The surface covered by the binder consists of a helix, a neighbouring strand and the loop that joins them, and it mixes hydrophobic, polar and charged side chains. It belongs to a putative pre-16S rRNA nuclease from Candidatus Terrybacteria, and the sequence used may be a single domain of that protein. All structures and changes in binding described here are computed, not measured.

Target sequence: MRILGLDYGERRVGVAFADTGAARVALPLLTLSNDAALLLKLRTLIRDRGIVRVVVGLPLTLRGEEGAMAEAARQFGKRLHDNIALPVDFVDERLTTKVARDAHNRDAGAAAAILETWLARSTQSG

Starting binder, a nanobody (VHH): EVQLVESGGGLVQAGGFLRLSCELRGSTFSNDLVAWFRQAPGKEREFVAGMSNLPFYAEFVKGRFTISRDNAKSTVYLQMSSLKPEDTAIYFCARFELILGTGGSEETEYWGRGTQVTVSS

In silico complex, binder last:
């Protein structure tokens, strides 16, 4: 199963990839600009890598409530699903593991942490 | 050094036809993503059509426009038909290099200067 993980932000979107048929490890891929071309770029990546599911981080407040960023992430997930007709899952970002950061790979690393969180849940549930 | 040059825009009556061309100069086409975007006065730039190996279209465009490419000529086309006044905009060609690597490499984008399409009632 080939899965794309997304860290959706106002200006940038981090992208990560996993192939559960090979290894259950999320790999950071790239960071995309959040502009008019975003959905087109994601459609292209999805086709080229044979993606069958997308996972989006959900930035909840400390109280577990959805603020403006969480609502934006959900709206983005709905647009993505409507455009690509793939399952889109959300992961509570409060549950993600801390990821070592560097200046030019931060968003893709966050996307990998989101995707690894989803993979751990899928393994537990079977 | 890499340059995208749009042509084929102009004034046309509603219901009319235009063919836009986008020539890539300073490089050759590959499996990179190419696309057309448009921007009407006072509006944000919006996606129209794109192609890597297969075409994609914005919902508002389906059935009226066709994107194609000629890799030998390094050219992308947008065949426009059944044009409406709402299609009046500057049309931009774009090329995206989605460079994938360890650690989250960034994308590279190239944009043309645009060609004006004006559809009169």
């Amino acid at each position: 199963m080939r899965i794309l993980g997304l860290d959706y932000g106002e200006r940038r979107v981090g992208v990560a990839f996993a192939d559960t048929g090979a290894a259950r490890v999320a790999l950071p891929l790239l960071t995309l600009s959040n502009d008019a071309a975003l959905l087109l770029k994601l459609r292209t990546l999805i086709r080229d890598r044979g993606i069958v599911r997308v996972v989006v981080g959900l930035p909840l407040t400390l109280r577990g409530e959805e603020g403006a960023m969480a609502e934006a992430a959900r709206q983005f997930g709905k647009r993505l699903h409507d455009n690509i007709a793939l399952p889109v899952d959300f992961v509570d970002e409060r549950l993600t593991t801390k990821v070592a950061r560097d200046a030019h790979n931060r968003d893709a690393g966050a996307a990998a942490a989101i995707l690894e969180t989803w993979l751990a849940r899928s393994t537990q549930s079977g | 050094e890499v340059q995208l040059v749009e042509s084929g825009g102009g004034l046309v009556q509603a219901g009319g036809f235009l063919r836009l061309s986008c020539e890539l100069r300073g490089s050759t086409f590959s499996n990179d993503l190419v696309a057309w975007f448009r921007q009407a006065p006072g509006k944000e730039r919006e996606f129209v059509a794109g192609m890597s190996n297969l075409p994609f279209y914005a919902e508002f465009v389906k059935g009226r426009f066709t994107i194609s490419r000629d890799n030998a000529k390094s050219t992308v086309y947008l065949q426009m038909s059944s044009l409406k006044p709402e299609d009046t905009a500057i049309y931009f060609c774009a090329r995206f290099e989605l460079i994938l690597g360890t650690g989250g490499s960034e994308e590279t984008e190239y944009w043309g200067r645009g060609t004006q399409v004006t559809v009169s009632s």

Residues are numbered sequentially along each chain, without an antibody numbering scheme. Each variant is made from the running best and compared with it. The starting design, which the model cannot place reliably on the target, is the first running best.

The first variant carries L100F in CDR3, where the leucine has no assignable contacts. It ranks worse. The larger, aromatic side chain leaves the binding mode unresolved, so no contact explains the result.

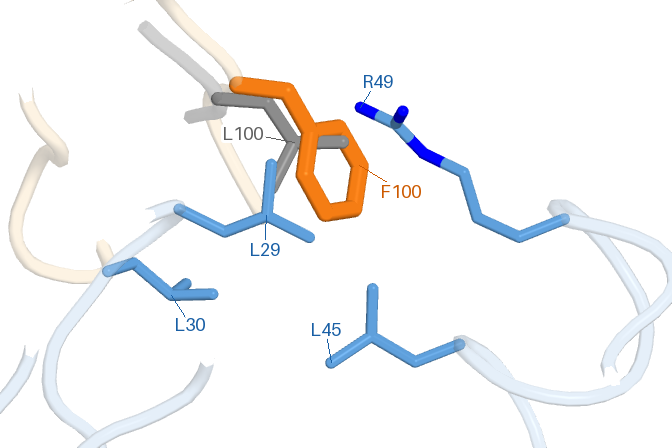
L100F near target L29, L30, L45 and R49, with the old side chain in gray, the new one in orange and target residues in blue. Throughout, dashed lines are the polar contacts of just the one model drawn; the description keeps to bonds found in a majority of the models.

F96S and G104I exchange a CDR3 aromatic ring for a small hydroxyl side chain and a flexible glycine for a branched residue. Neither original residue has known partners. The pair is predicted to diminish binding. The placement stays uncertain, and the two effects cannot be separated.

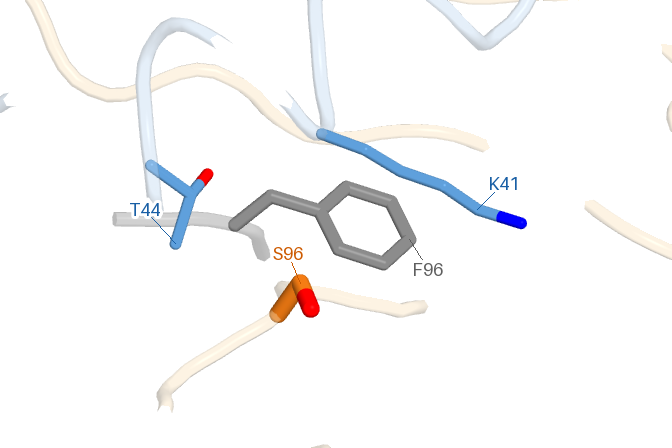
F96S with target K41 and T44, the old binder laid onto the new pose.

The next variant combines L33Y in CDR1 with L98F, G103N and E109Y in CDR3, all at positions without established contacts. By the model, it is less likely to bind. Adding these rings and an amide yields no dependable structure of the complex.

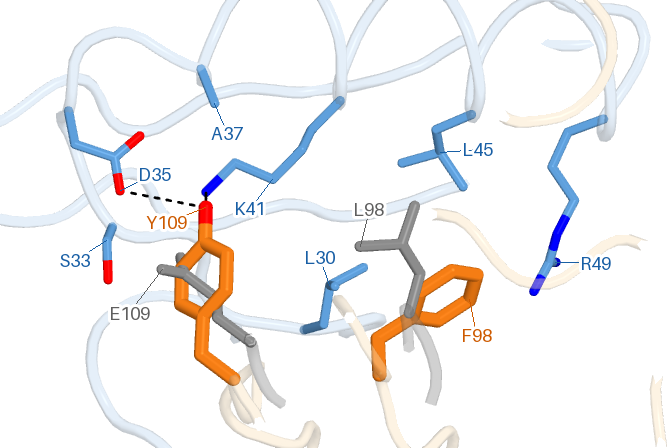
L98F and E109Y with target L30, S33, D35, A37, K41, L45 and R49.

L33M and L100K replace two leucines, still without defined partners, with a flexible methionine and a positively charged lysine. The combination is predicted to be damaging. The binder again has no settled position from which to infer a cause.

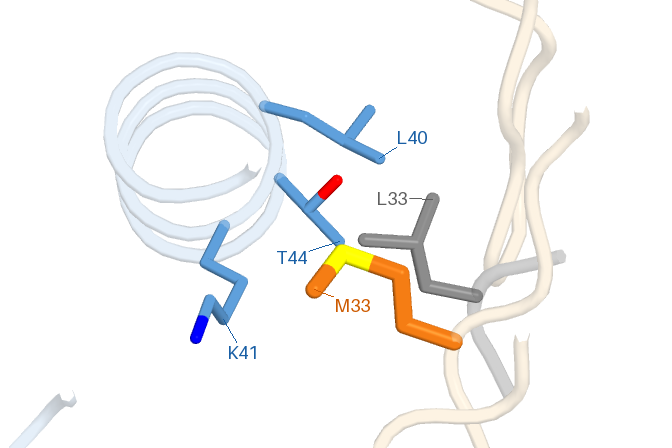
L33M with target L40, K41 and T44.

L54G removes a CDR2 side chain, while F96W, G104L and E109D alter CDR3. What the original residues touch is unknown. This variant ranks worse, and its orientation on the target is also unreliable. The starting design remains the running best.

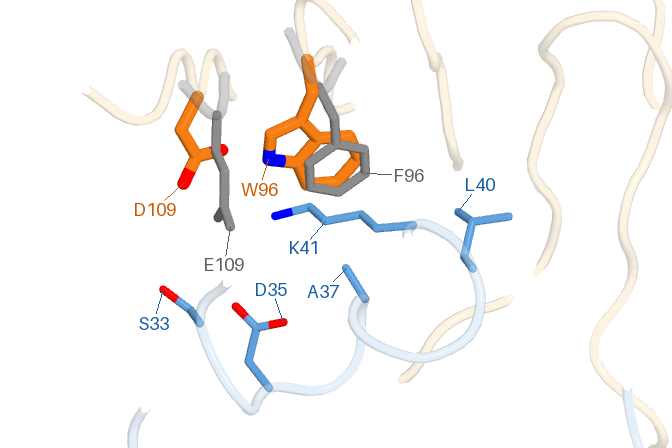
F96W and E109D with target S33, D35, A37, L40 and K41.

L33I swaps the CDR1 leucine, which has no assigned contacts, for its isomer. The substitution is predicted to boost binding and is carried forward. The model now places the binder with confidence, and I33 rests against L40, K41 and T44 of the target helix. Size and hydrophobicity are essentially unchanged, so the gain probably comes from shape: isoleucine branches closer to the backbone and may fit this helix face more snugly.

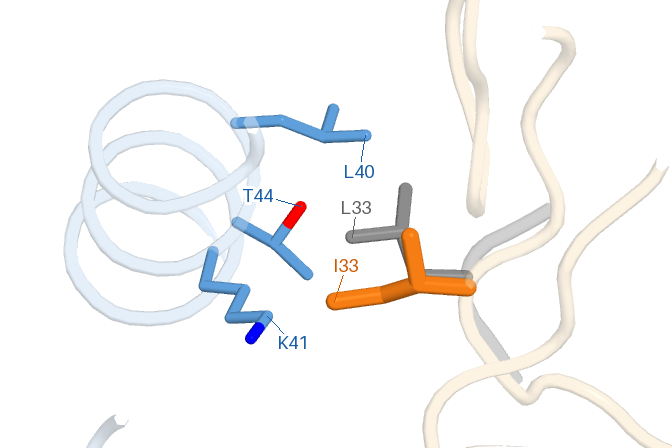
L33I with target L40, K41 and T44.

S52D changes a CDR2 serine that only grazes target T44. The variant ranks better and becomes the running best. D52 forms salt bridges with target R43 and R47, and both lies against and hydrogen-bonds to T44. The backbone of binder L54 also gains a hydrogen bond to R43. A short acidic side chain appears well suited here, since it can complement the arginines while accepting a hydrogen bond from the threonine.

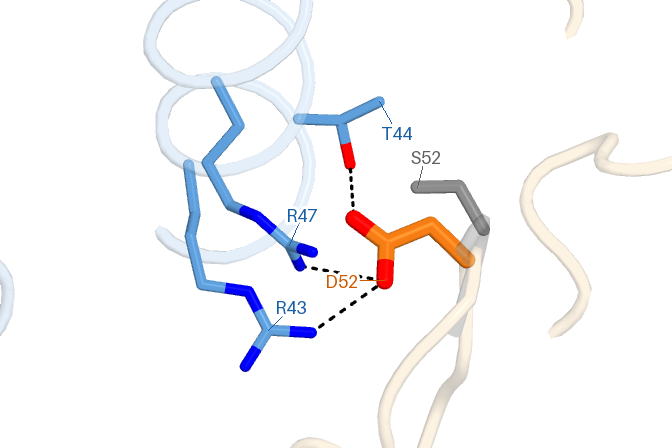
S52D with target R43, T44 and R47.

I33A, F96I, L98F and S105K are tested together. In the running best, binder I33 touches target L40, K41 and T44, F96 touches A37 and K41, and L98 touches K41, T44 and L45. Binder S105 makes backbone hydrogen bonds with L29 and T31 of the target strand. The set is predicted to destabilize the complex. A33 retains only target L40, I96 retains only K41, and F98 trades L45 for L32. K105 no longer bonds to the strand. Binder D52 loses its salt bridge with target R47, although the backbone of binder N31 gains a hydrogen bond to that arginine. Thinner packing and weaker strand pairing plausibly both contribute.

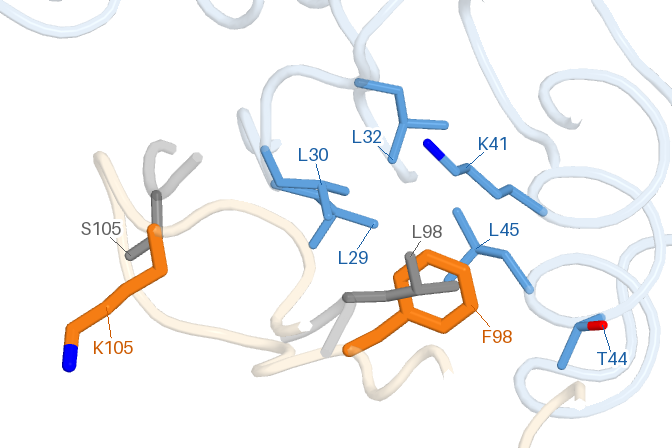
L98F and S105K with target L29, L30, L32, K41, T44 and L45.

E109Y replaces a CDR3 glutamate that hydrogen-bonds to target S33 but sits near the like-charged D35. It is predicted to be tolerated, with no clear gain, and is not retained. Y109 hydrogen-bonds to target D35 and K41, and binder L98 picks up contact with target L30. These bonds and the relief of repulsion may simply offset the lost bond to S33.

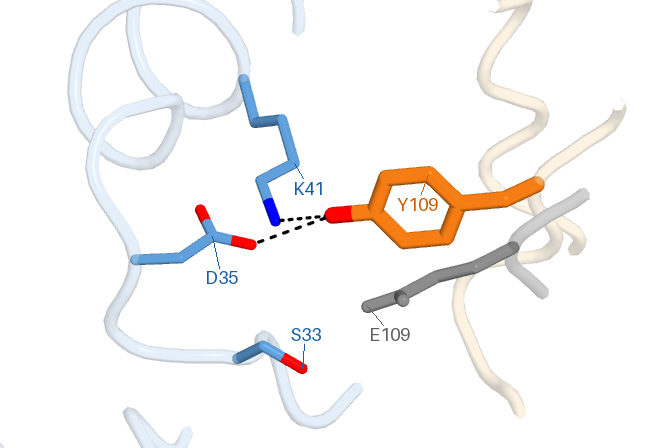
E109Y with target S33, D35 and K41.

F96W enlarges the CDR3 ring that lies against target A37 and K41. The variant ranks about the same, so phenylalanine stays. Tryptophan touches the same residues, suggesting that the site has room for a larger ring but offers it no new partner.

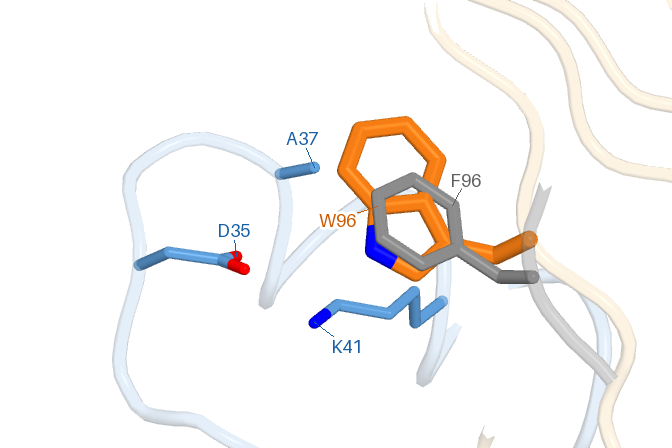
F96W with target D35, A37 and K41.

L54V is paired with E109S. Binder L54 touches target R47 and bonds to R43 through its backbone, while E109 bonds to target S33 near D35. Predicted binding is essentially unchanged, and neither substitution is kept. V54 preserves the backbone bond and shifts its side-chain contact to R43, whereas S109 has no persistent partner. The side chain at position 109 therefore seems to contribute little on balance.

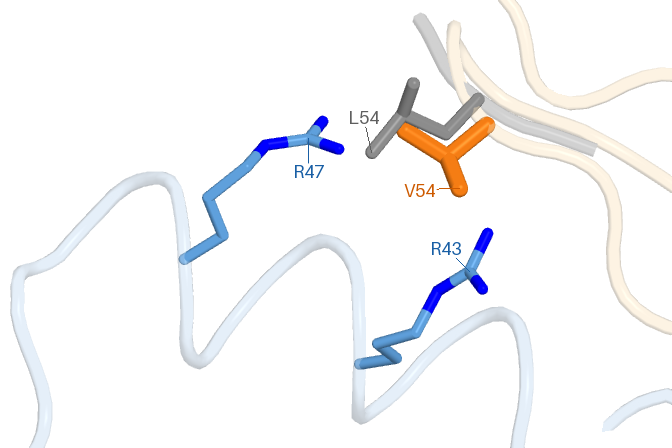
L54V with target R43 and R47.

Another variant combines I33L, P55D, L98W and G104I. Binder I33 and L98 both lie on the target helix and share K41 and T44, and the P55 backbone bonds to target R43. Binder G104 skims target P28, L29, L30 and N105. The model finds this variant less likely to bind. L33 loses target K41, W98 keeps only K41, and D55 makes no lasting contact, although I104 settles against P28. Binder D52 loses its salt bridge to R43 and its hydrogen bond to T44, and framework F47 leaves target A36. The likely cause is a general loosening along the helix, which cannot be assigned to one substitution.

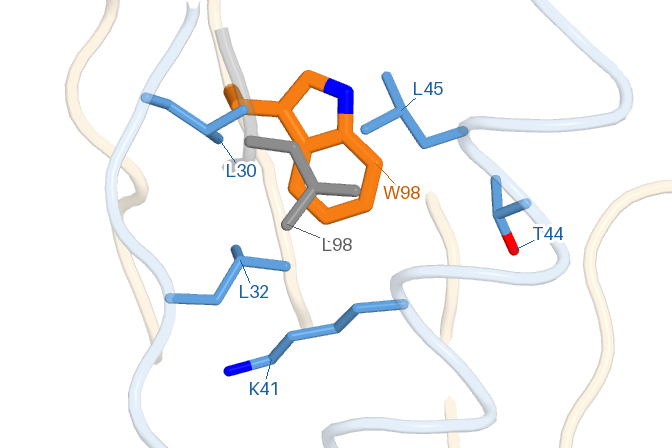
L98W with target L30, L32, K41, T44 and L45.

F56M and L100P alter a CDR2 phenylalanine that touches target L39, L40 and R43 and a CDR3 leucine with no stable contact. Together they are predicted to stabilize the complex, and both enter the running best. M56 keeps the partners of the phenylalanine, and P100 now meets target L29. Methionine may adapt more easily to the helix surface, and proline may stiffen CDR3 beside the strand, but their contributions are not separated.

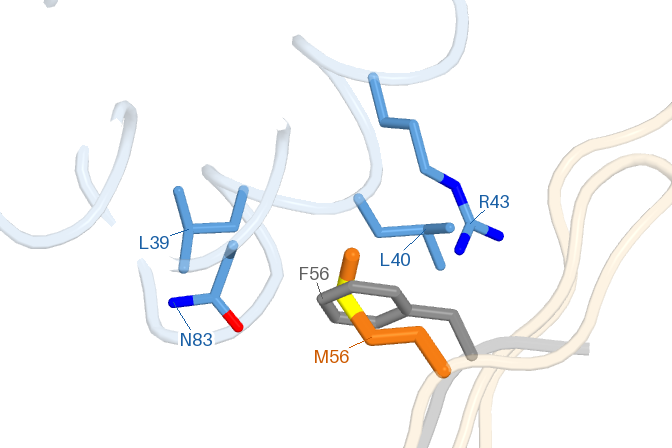
F56M with target L39, L40, R43 and N83.

N53R, F96Y, I99R and S105G follow as one variant. Binder N53 touches and hydrogen-bonds to target R47, F96 lies against A37 and K41, and I99 brushes L30. The S105 backbone pairs with target L29 and T31. The combination is predicted to be advantageous, and all four substitutions are carried forward. Y96 keeps the earlier ring contacts and adds packing and a hydrogen bond with target D35. G105 retains only the bond to L29, but binder G101 gains its own backbone bond to that residue. Binder L98 reaches target L30 and L32, and binder E107 no longer sits close to target D35. R53 makes only marginal contact with R47, and R99 has no steady partner. The tyrosine hydroxyl and a reseated CDR3 are plausible sources of the gain, though neither is isolated.

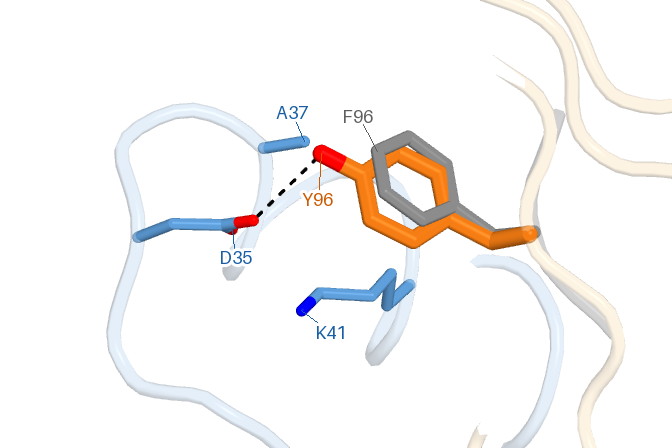
F96Y with target D35, A37 and K41.

G105Y places a large ring on the glycine whose backbone bonds to target L29. The substitution is predicted to diminish binding. The backbone bond moves to target T31, and binder L98 loses target L32. Binder E107 gains contact with target S33 but returns to the vicinity of the like-charged D35. A bulky residue here probably shifts the loop along the strand, consistent with the lost pairing in the variant containing K105.

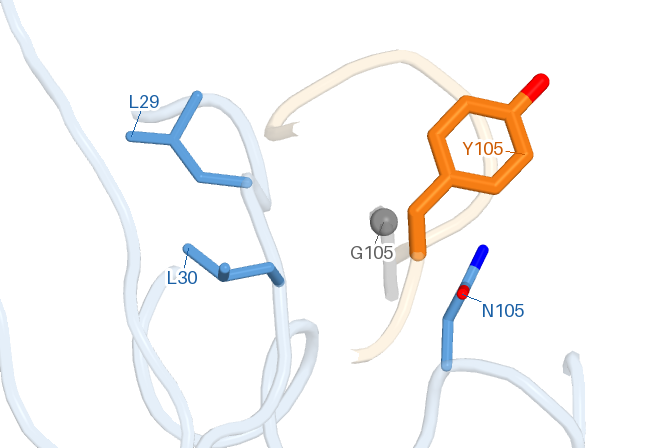
G105Y with target L29, L30 and N105.

I33L, G101I, G103W and E107S are introduced together. Binder I33 touches target L40, K41 and T44, G101 pairs with the L29 backbone, and G103 lightly contacts P28, H104 and N105. Binder E107 lies against target L32 and K41, hydrogen-bonds to S33 and forms a salt bridge with K41. The variant ranks worse. L33 loses target T44, I101 loses the strand, and S107 replaces the glutamate's interactions with a backbone bond to T31. Binder Y96, L98 and P100 lose packing with target D35, L32 and L29, respectively. In exchange, W103 touches target L29 and bonds through its backbone to N105, binder G104 bonds to L29 and T31, and L98 reaches T44. These new contacts apparently fail to make up for the lost packing and salt bridge.

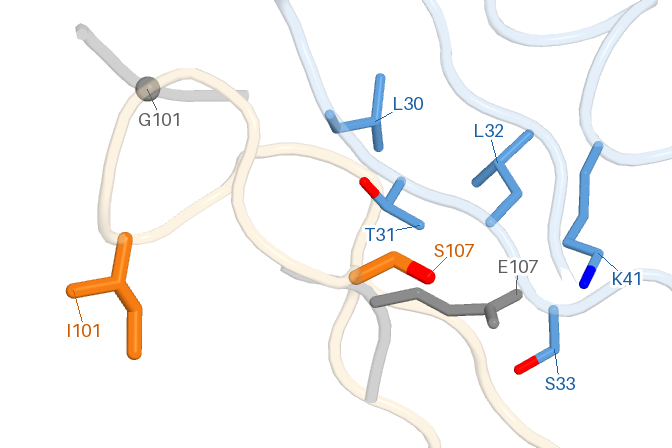
E107S and G101I with target L30, T31, L32, S33 and K41.

The best design overall carries L33I, S52D, N53R, F56M, F96Y, I99R, L100P and S105G. It ranks far better than the start, and its interface is predicted with confidence.

Final binder: EVQLVESGGGLVQAGGFLRLSCELRGSTFSNDIVAWFRQAPGKEREFVAGMDRLPMYAEFVKGRFTISRDNAKSTVYLQMSSLKPEDTAIYFCARYELRPGTGGGEETEYWGRGTQVTVSS

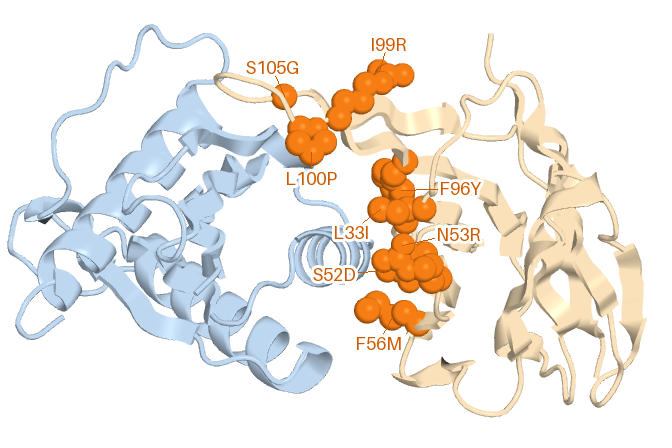
The whole final complex, with the target in pale blue, the binder in pale orange and side chains that differ from the start as orange spheres.

The predictions favor a binder that grips the target helix with fitted hydrophobic side chains and one well-placed acid. The clearest preferences, each supported by a single substitution, are isoleucine at binder position 33, against target L40, K41 and T44, and aspartate at 52, which engages R43 and T44. Binder M56 covers target L39, L40 and R43, the backbones of L54 and P55 bond to R43, and framework F37 and F47 cover A36 and A37.

In CDR3, the model favors an aromatic residue at 96, with tyrosine able to bond to target D35, and a leucine at 98 that bridges strand and helix. Binder E107 pairs with target K41 and S33, while P100, G101 and G105 hold the loop against target L29. Position 109 accepts varied side chains. The predictions argue against bulk at 105. With less certainty, because these changes come only in combinations, they also disfavor shrinking 33 or 96, placing a ring at 98, enlarging the glycines at 101, 103 and 104, and giving up P55 or the acid at 107.